The target is a DUF1874 domain-containing protein from Vibrio.

Target sequence: MLEHIMAVFLLNSPVLTTFGRYHYTGPLTVPEVKNKLNHGFVSAIGHESAAKFLTQLTGISIPYQRIAIEMAIGDEAVVFDLKTRLPQEDMMSLRLENVSFQFGLLVREDDGE

Starting nanobody, numbered sequentially along the chain: QVQLVESGGGLVQAGGSLRLSCAASGRTLDTFLMGWFRQAPGKEREIVGAILRGSSAKYYADSVRGRVTISRDYAQNTVYLQMNSLKPEDTAVYYCAARETSGNEFSMRPEDIDYWGQGTQVTVSS

Backbone model:
Amino acid sequence: MLEHIMAVFLLNSPVLTTFGRYHYTGPLTVPEVKNKLNHGFVSAIGHESAAKFLTQLTGISIPYQRIAIEMAIGDEAVVFDLKTRLPQEDMMSLRLENVSFQFGLLVREDDGE
Amino acid sequence: QVQLVESGGGLVQAGGSLRLSCAASGRTLDTFLMGWFRQAPGKEREIVGAILRGSSAKYYADSVRGRVTISRDYAQNTVYLQMNSLKPEDTAVYYCAARETSGNEFSMRPEDIDYWGQGTQVTVSS
């Protein structure tokens, strides 16, 4: 327990799963998102369509998985805030110019502050 | 040599609880990303949950959200999976898994796992 490792998560909703203090900022640029994700992250992107879109957008391989996360103090999450409704049935028809989105940064803060 | 030994499986009625244990030997838990997987008959091995190296951060499959808690005890070099409100669909062999990381690798896919336990059977009667 000598080393404190802060994790990075990738979410497609700013839904908080545990009570606590959080700081939510943004928007992030795509380069800033890439910088946050480049050294390792856990994907909580639950749909293949969103994962493929994000992979194309960032150039980073983004898996999809249906998981719930619990952030520790100091952890960060990149939040993909999708403004456009994605088709559930046909990701091959998705055109980048028709997708409106923003990225936020969520940080789990020390509860004593 | 790293070894993982699961225990605590068994037969339980629906709505019941079990606590699984994974005793690690050969190396301390603080060198691994630790997790639990399960495999039901005829299905692929799937993640149940993971606890991150050097952190209290965790993640769980949506299918078990709110019903399981993963924890670890560094003094006993043991990881636990507390399972509550068990359902027949939770019937599976449960495997402890360890991944060596270079610090910032947090995901667990079966192909990335360095060490597997032999598994413990959990059977939930309907």
């Amino acid at each position: 327990m000598l080393e404190h490792i802060m994790a990075v998560f990738l979410l497609n909703s700013p839904v908080l799963t545990t009570f606590g203090r959080y700081h939510y900022t943004g928007p992030l640029t795509v380069p800033e998102v890439k910088n946050k994700l480049n050294h390792g992250f856990v994907s909580a992107i639950g749909h293949e369509s969103a994962a493929k879109f994000l992979t194309q957008l960032t150039g980073i391989s983004i898996p999809y998985q249906r998981i719930a996360i619990e952030m520790a103090i100091g952890d960060e999450a990149v939040v993909f805030d999708l403004k456009t409704r994605l088709p559930q049935e046909d990701m091959m028809s998705l055109r980048l110019e028709n997708v409106s989105f923003q990225f936020g940064l969520l940080v789990r803060e020390d509860d004593g502050e | 040599q790293v070894q993982l030994v699961e225990s605590g499986g068994g037969l339980v009625q629906a709505g019941g609880s079990l606590r699984l244990s994974c005793a690690a030997s050969g190396r301390t838990l603080d060198t691994f990303l630790m997790g639990w997987f399960r495999q039901a008959p005829g299905k692929e091995r799937e993640i149940v949950g993971a606890i991150l190296r050097g952190s209290s951060a965790k993640y769980y499959a949506d299918s078990v959200r709110g019903r399981v808690t993963i924890s670890r005890d560094y003094a006993q070099n043991t990881v636990y999976l507390q399972m509550n409100s068990l359902k027949p669909e939770d019937t599976a062999v449960y495997y402890c898994a360890a991944r060596e990381t270079s610090g910032n690798e947090f995901s667990m896919r079966p192909e990335d796992i360095d060490y597997w336990g032999q598994g413990t059977q959990v059977t939930v009667s309907s």

The structures and binding effects described here are all computed predictions, not measurements.

## Candidate 1: G54A + S107V

The G54A + S107V variant is predicted to bind far less strongly than the starting design. Binder G54, in CDR2, forms a backbone hydrogen bond with target I5, while S107, in CDR3, only grazes target F41 and V42. The variant has no reliable pose, so neither replacement can be singled out. The starting design remains the running best.

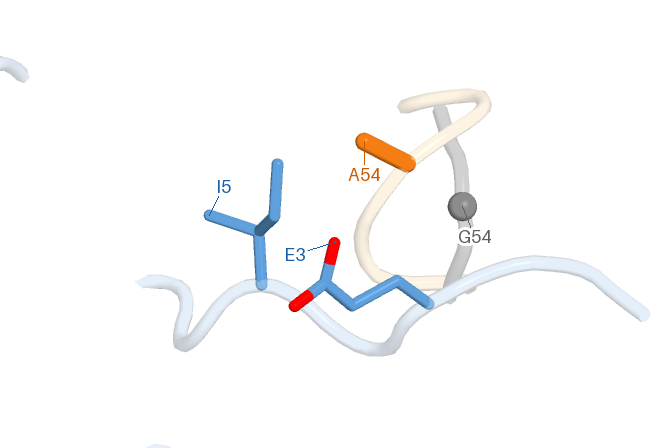
G54A near target E3 and I5, with the old side chain gray, the new one orange and target residues blue. Dashes in these pictures mark polar contacts in a single prediction; the text goes by what most predictions agree on, which may be fewer bonds.

## Candidate 2: K58A + N104Y

In the prediction, K58A + N104Y strongly disfavors complex formation. Binder K58, in CDR2, pairs its backbone with target E70, and N104, in CDR3, brushes target I5 and H39 to F41. Alanine could keep a backbone bond and tyrosine might crowd the surface, but no dependable pose emerges to test either idea. Both are dropped.

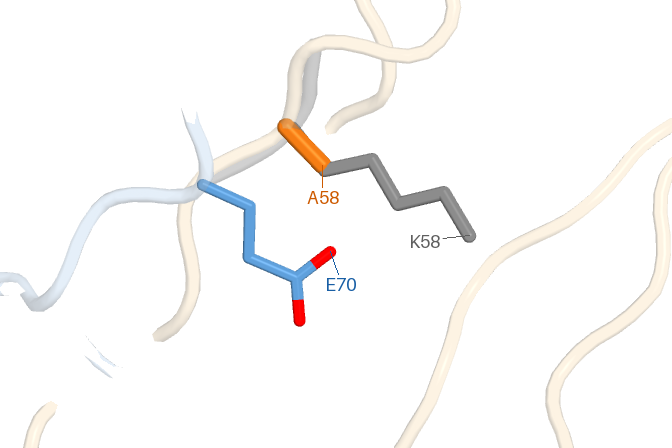
K58A beside target E70.

## Candidate 3: F106S

F106S on the binder leaves predicted binding about level with the running best. This CDR3 phenylalanine lies against target I5, A7, G40, F41 and V42, whereas serine reaches only V42. Losing so much contact at no clear cost suggests that the ring contributes little here. With no gain either, F106 stays.

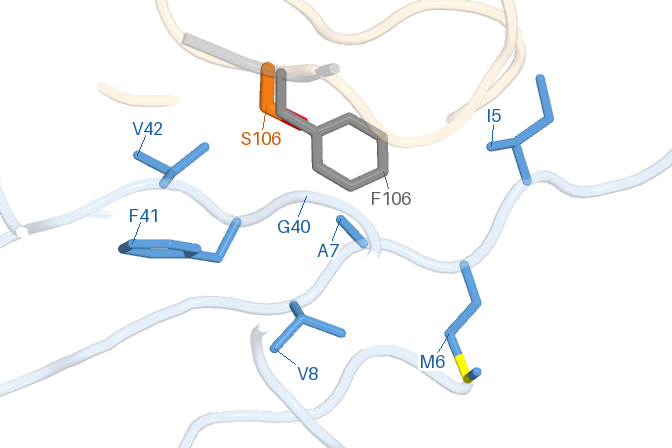
F106S with target I5 to V8 and G40 to V42.

## Candidate 4: L52K

If the binder undergoes L52K, its complex is expected to form far less readily. L52, in CDR2, lightly touches target A7 and F9. The lysine variant has no convincing pose, perhaps because a charge is costly beside these nonpolar residues. Leucine is kept.

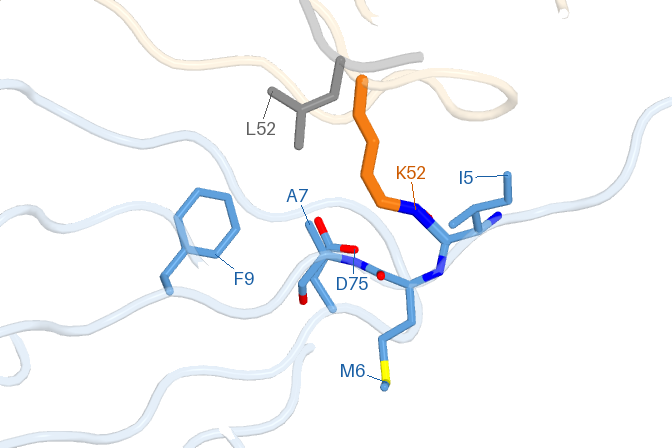
L52K near target A7, F9 and D75.

## Candidate 5: G54F + Y59L

With G54F + Y59L, the binder's predicted hold on the target is tighter. Where G54 bonded to the backbone of target I5, F54 rests against I5 and hydrogen-bonds through its own backbone to target H4. L59, also in CDR2, covers the same hydrophobic patch as the tyrosine did: target V42, I67 and I69.

Other contacts shift too. Binder S55 now lies against target M6 and A7, and N104 bonds to the backbone of target I5. Meanwhile, binder R53 leaves I5, and F106 leaves I5 and A7. The gain may come from this resettling around the target's N-terminal segment, though neither replacement can be credited alone. This becomes the running best.

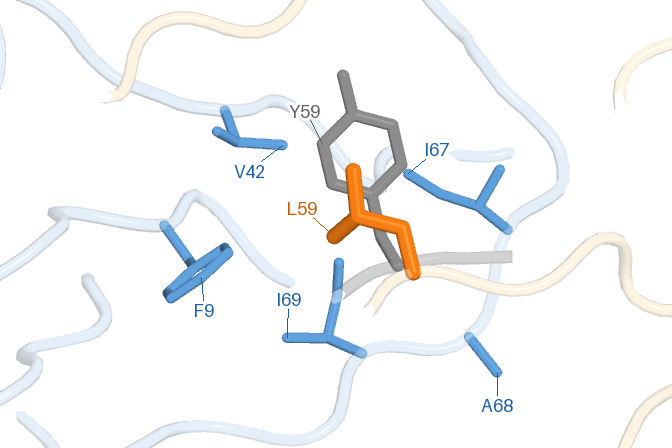
Y59L with target F9, V42 and I67 to I69.

## Candidate 6: F54E + S55G

The F54E + S55G variant probably binds far less strongly, according to the prediction. In the running best, binder S55 bonds backbone to backbone with target I5, next to F54. E54 makes no lasting contact, and G55 merely skims target A72. Binder N104 also loses its bonds to the backbone of target I5 and M6 and its contact with A7. The grip on this segment appears to unravel, and the pair is discarded.

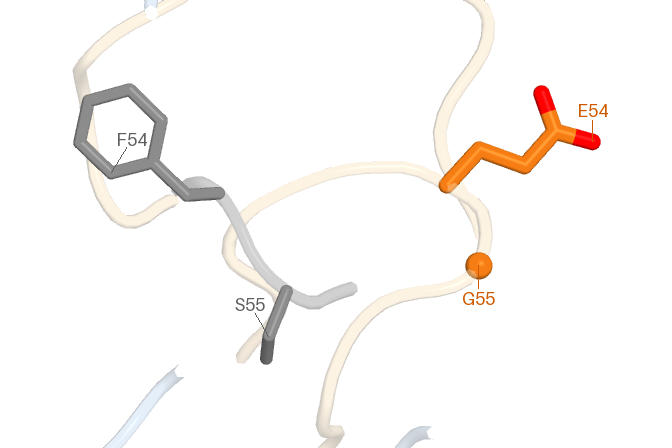
F54E + S55G with the old binder laid onto the new pose, where no target residue is close enough to draw.

## Candidate 7: L52F + L59F

L52F + L59F is predicted to disfavor complex formation heavily. Binder L52 now sits against target F9, and L59 against target V42, I67 and I69. Phenylalanine keeps both positions hydrophobic, yet the variant cannot be placed with confidence. A larger, flat ring may fit poorly at either site. Both leucines remain.

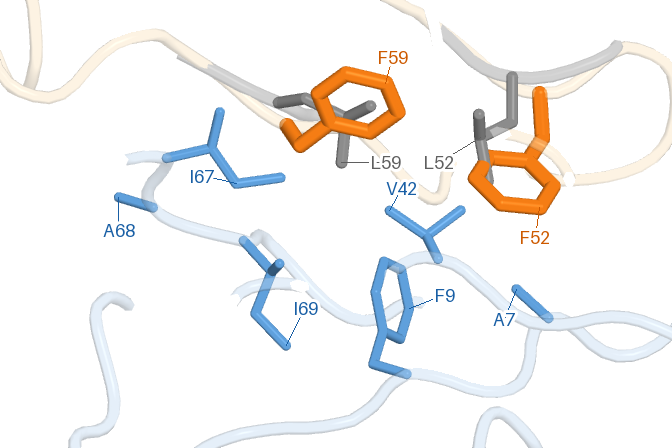
L52F + L59F with target A7, F9, V42, I67 and I69.

## Candidate 8: A57L + L59Y

A57L + L59Y sends computed binding far below the running best. Binder A57, in CDR2, meets target F9, and position 59 regains its original tyrosine. No reliable pose results. Since tyrosine was accommodated in the starting design, crowding by L57 is plausible, but tyrosine may also suit the rearranged interface poorly. Neither is adopted.

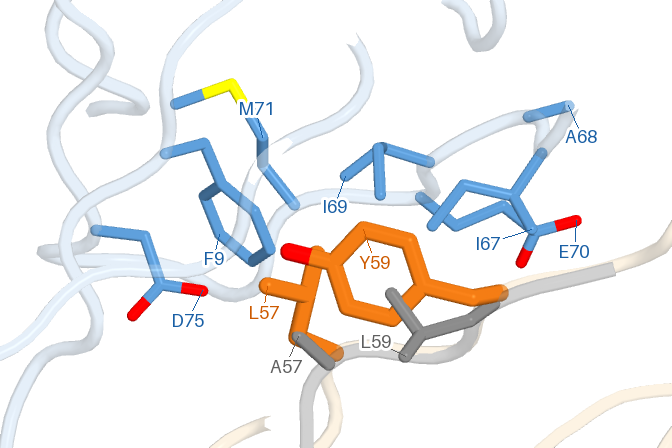
A57L + L59Y laid onto the earlier pose, near target F9, I67 to M71 and D75.

## Candidate 9: F54I

With F54I, the complex is expected to form much less readily. Isoleucine still touches target I5, but the backbone bond to target H4 goes. So do binder S55's contacts with target M6 and A7 and N104's bond to target I5. Hydrophobicity alone seems insufficient, and branching close to the backbone may reshape the loop. F54 stays.

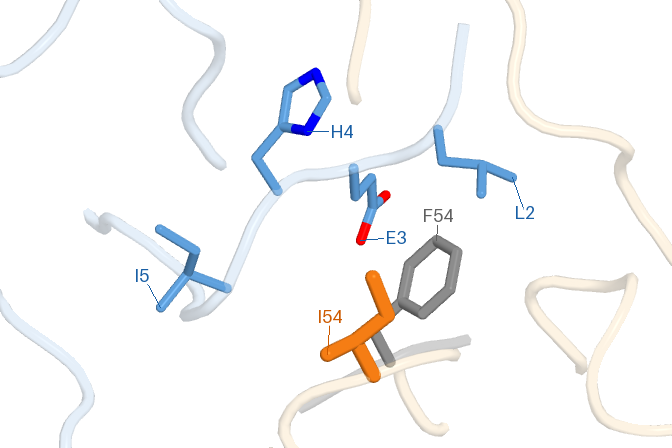
F54I beside target L2 to I5.

## Candidate 10: F54W

The change is F54W, and the modelled hold on the target is far looser. W54 lies against target I5 and A7 and bonds to the I5 backbone in place of H4, while binder N104 gains contact with target H39. Yet the same S55 and N104 contacts vanish as with isoleucine. The larger ring seems to gain contacts at its neighbors' expense, and phenylalanine is retained.

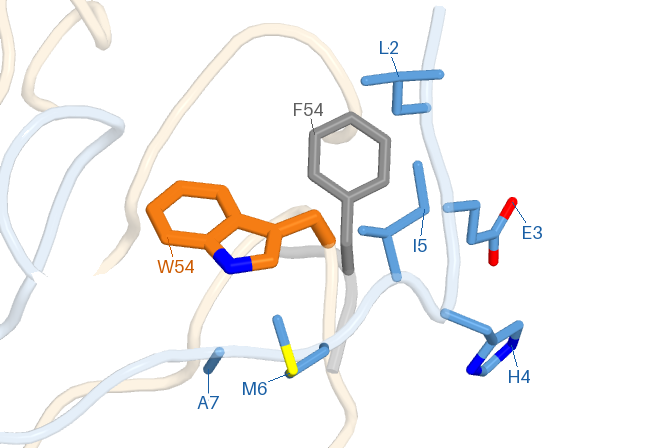
F54W beside target L2 to A7.

## Candidate 11: K58Y + F106N

The K58Y + F106N variant is predicted to bind much more weakly. Binder K58 pairs with the backbone of target E70, and F106 now touches target V42 and Q65. The variant has no trustworthy pose. The earlier tolerance of S106 casts suspicion on Y58, but that involved a different side chain and background. Both are set aside.

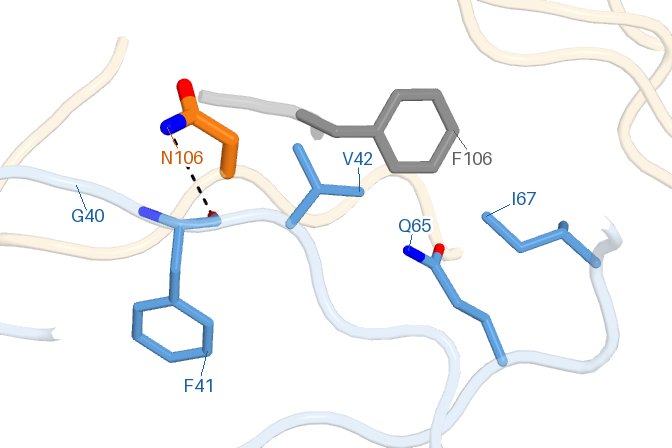
F106N with target G40 to V42, Q65 and I67.

## Candidate 12: S55T

S55T likely disfavors complex formation, by a wide computed margin. Binder S55 sits against target M6 and A7 while bonding to the I5 backbone. Threonine keeps the hydroxyl and adds only a methyl group, yet no credible pose is found. This suggests little spare room or a strict backbone preference, and serine stays.

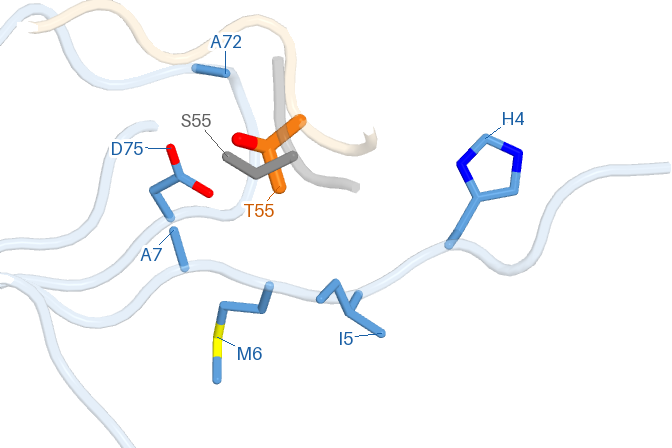
S55T with target H4 to A7, A72 and D75.

## Candidate 13: L59M

L59M on the binder puts predicted binding sharply down from the running best. Methionine should suit target V42, I67 and I69 chemically, but the variant has no dependable pose. Leucine's compact shape may matter, although the contacts do not explain so large a drop. L59 is kept.

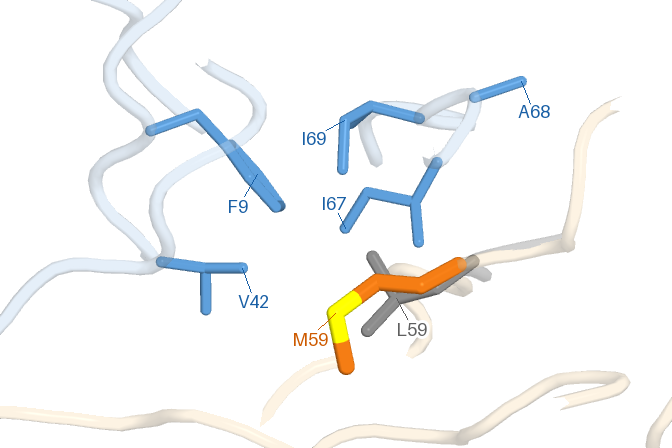
L59M with target F9, V42 and I67 to I69.

## Candidate 14: S55G + K58A

If the binder takes S55G + K58A, its complex is predicted to form far less readily. The original residues make backbone bonds to target I5 and E70, respectively. Trimming their side chains might loosen the loop that presents those bonds, but without a reliable pose their effects cannot be separated. Neither is carried forward.

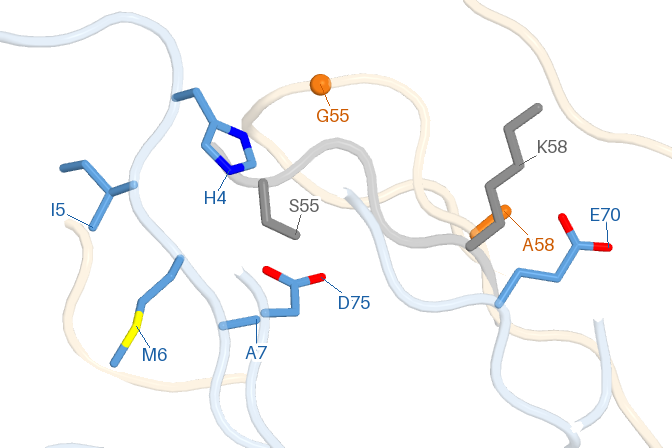
S55G + K58A laid onto the earlier pose, near target H4 to A7, E70 and D75.

## Candidate 15: F54G + S55L

Under F54G + S55L, the computed hold on the target is much looser. The pair removes the ring that rests on target I5 and puts a bulky side chain beside target M6 and A7. No convincing pose remains. Crowding at binder position 55 would fit the threonine result, though losing F54 may also contribute. The running best stands.

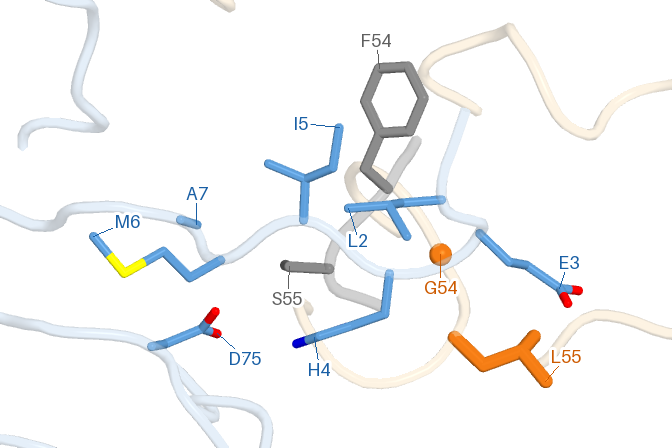
F54G + S55L laid onto the earlier pose, near target L2 to A7 and D75.

## Candidate 16: L52K

The L52K variant, now made from the current running best, is predicted to bind far less strongly. Binder L52 rests on target F9, and lysine again leaves the pose unresolved. The same result in both backgrounds supports a need for nonpolar character here, so leucine stays.

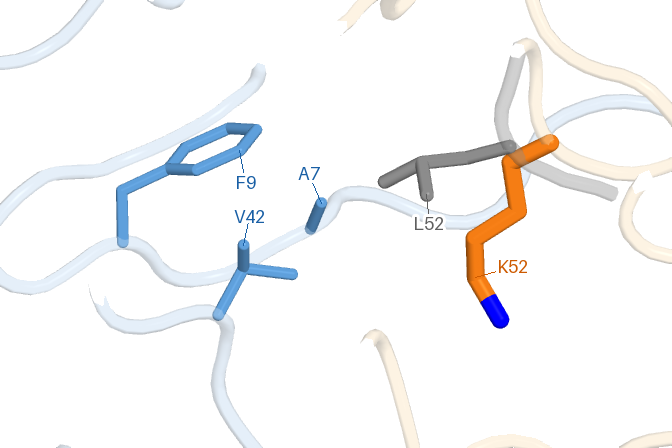
L52K laid onto the earlier pose, near target A7, F9 and V42.

## Candidate 17: S55K

S55K is expected to disfavor complex formation strongly. Lysine could in principle pair with nearby target D75, but the variant has no reliable pose. As with threonine, serine's snug position against target M6 and A7 may not admit anything larger. S55 is retained.

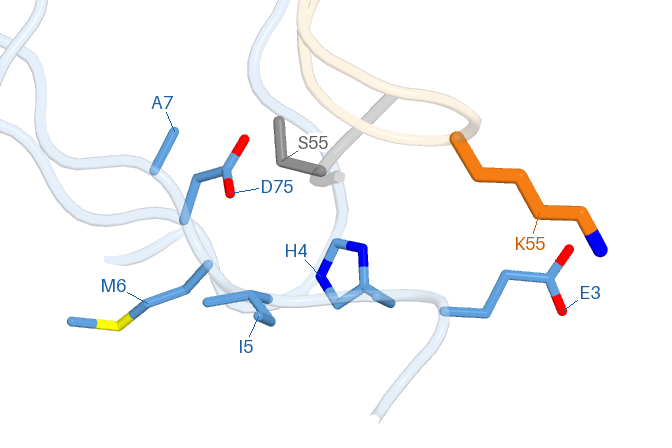
S55K laid onto the earlier pose, near target E3 to A7 and D75.

## Candidate 18: S107D

S107D on the binder raises predicted binding above the running best. Neither serine nor aspartate makes a persistent target contact at this CDR3 position, so the contacts do not explain the gain. An effect on loop shape or longer-range electrostatics is possible. The replacement is kept.

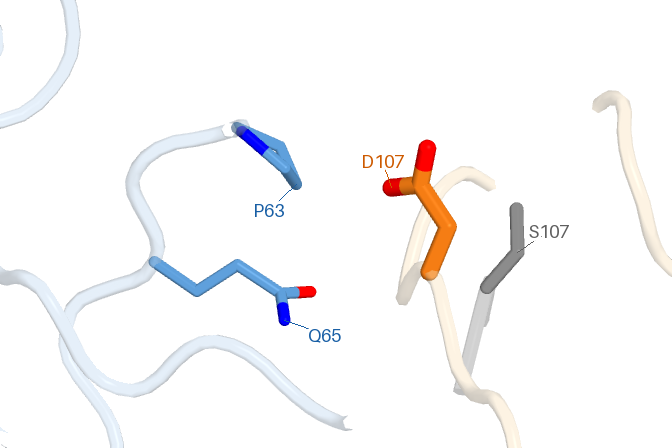
S107D near target P63 and Q65.

## The resulting design

The best design overall carries G54F + Y59L + S107D. It is predicted to bind far better than the starting nanobody, with moderate confidence in the modelled interface.

Final sequence: QVQLVESGGGLVQAGGSLRLSCAASGRTLDTFLMGWFRQAPGKEREIVGAILRFSSAKLYADSVRGRVTISRDYAQNTVYLQMNSLKPEDTAVYYCAARETSGNEFDMRPEDIDYWGQGTQVTVSS

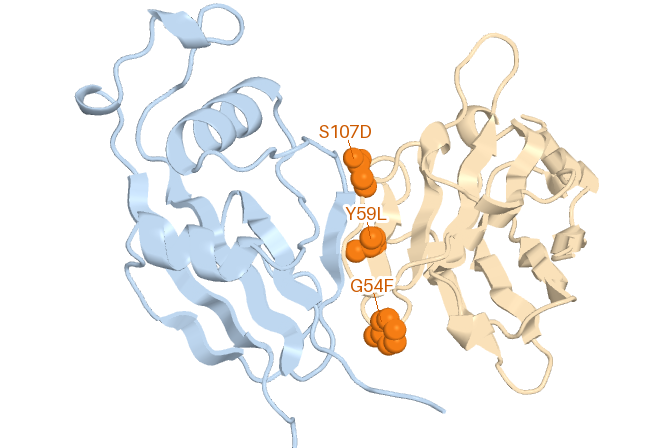
The whole final complex, with the target pale blue, the binder pale orange and side chains that differ from the start as orange spheres.

## What this target wants

The predictions favor a binder that runs its backbone alongside target R66 to E70. Binder K58, Y60 and D62 make backbone hydrogen bonds to target E70, A68 and R66, respectively, and binder R65 rests on target A68. The framework positions 60, 62 and 65 are never varied, so their side-chain preferences remain unknown. Position 58 changes only in pairs, which leaves lysine the cautious choice.

Nearby, the predictions favor compact nonpolar side chains: binder L59 on target V42, I67 and I69, and binder L52 and A57 on target F9. Lysine at 52 and methionine at 59 are disfavored on their own, while the evidence against greater bulk comes only from paired replacements.

At the target's N-terminal segment, the favored arrangement has binder F54 on target I5, and a small S55 against target A7, hydrogen-bonded in the final model to target D75. Binder N104 bonds to the backbone of target I5 and M6, and framework Y74 touches target L2. In CDR3, the ring of F106 seems dispensable, at least in the starting design, and aspartate is favored at 107 without direct contact. The predictions argue against enlarging position 55, or exchanging F54 for isoleucine or tryptophan, which touch the target but disturb the neighboring contacts.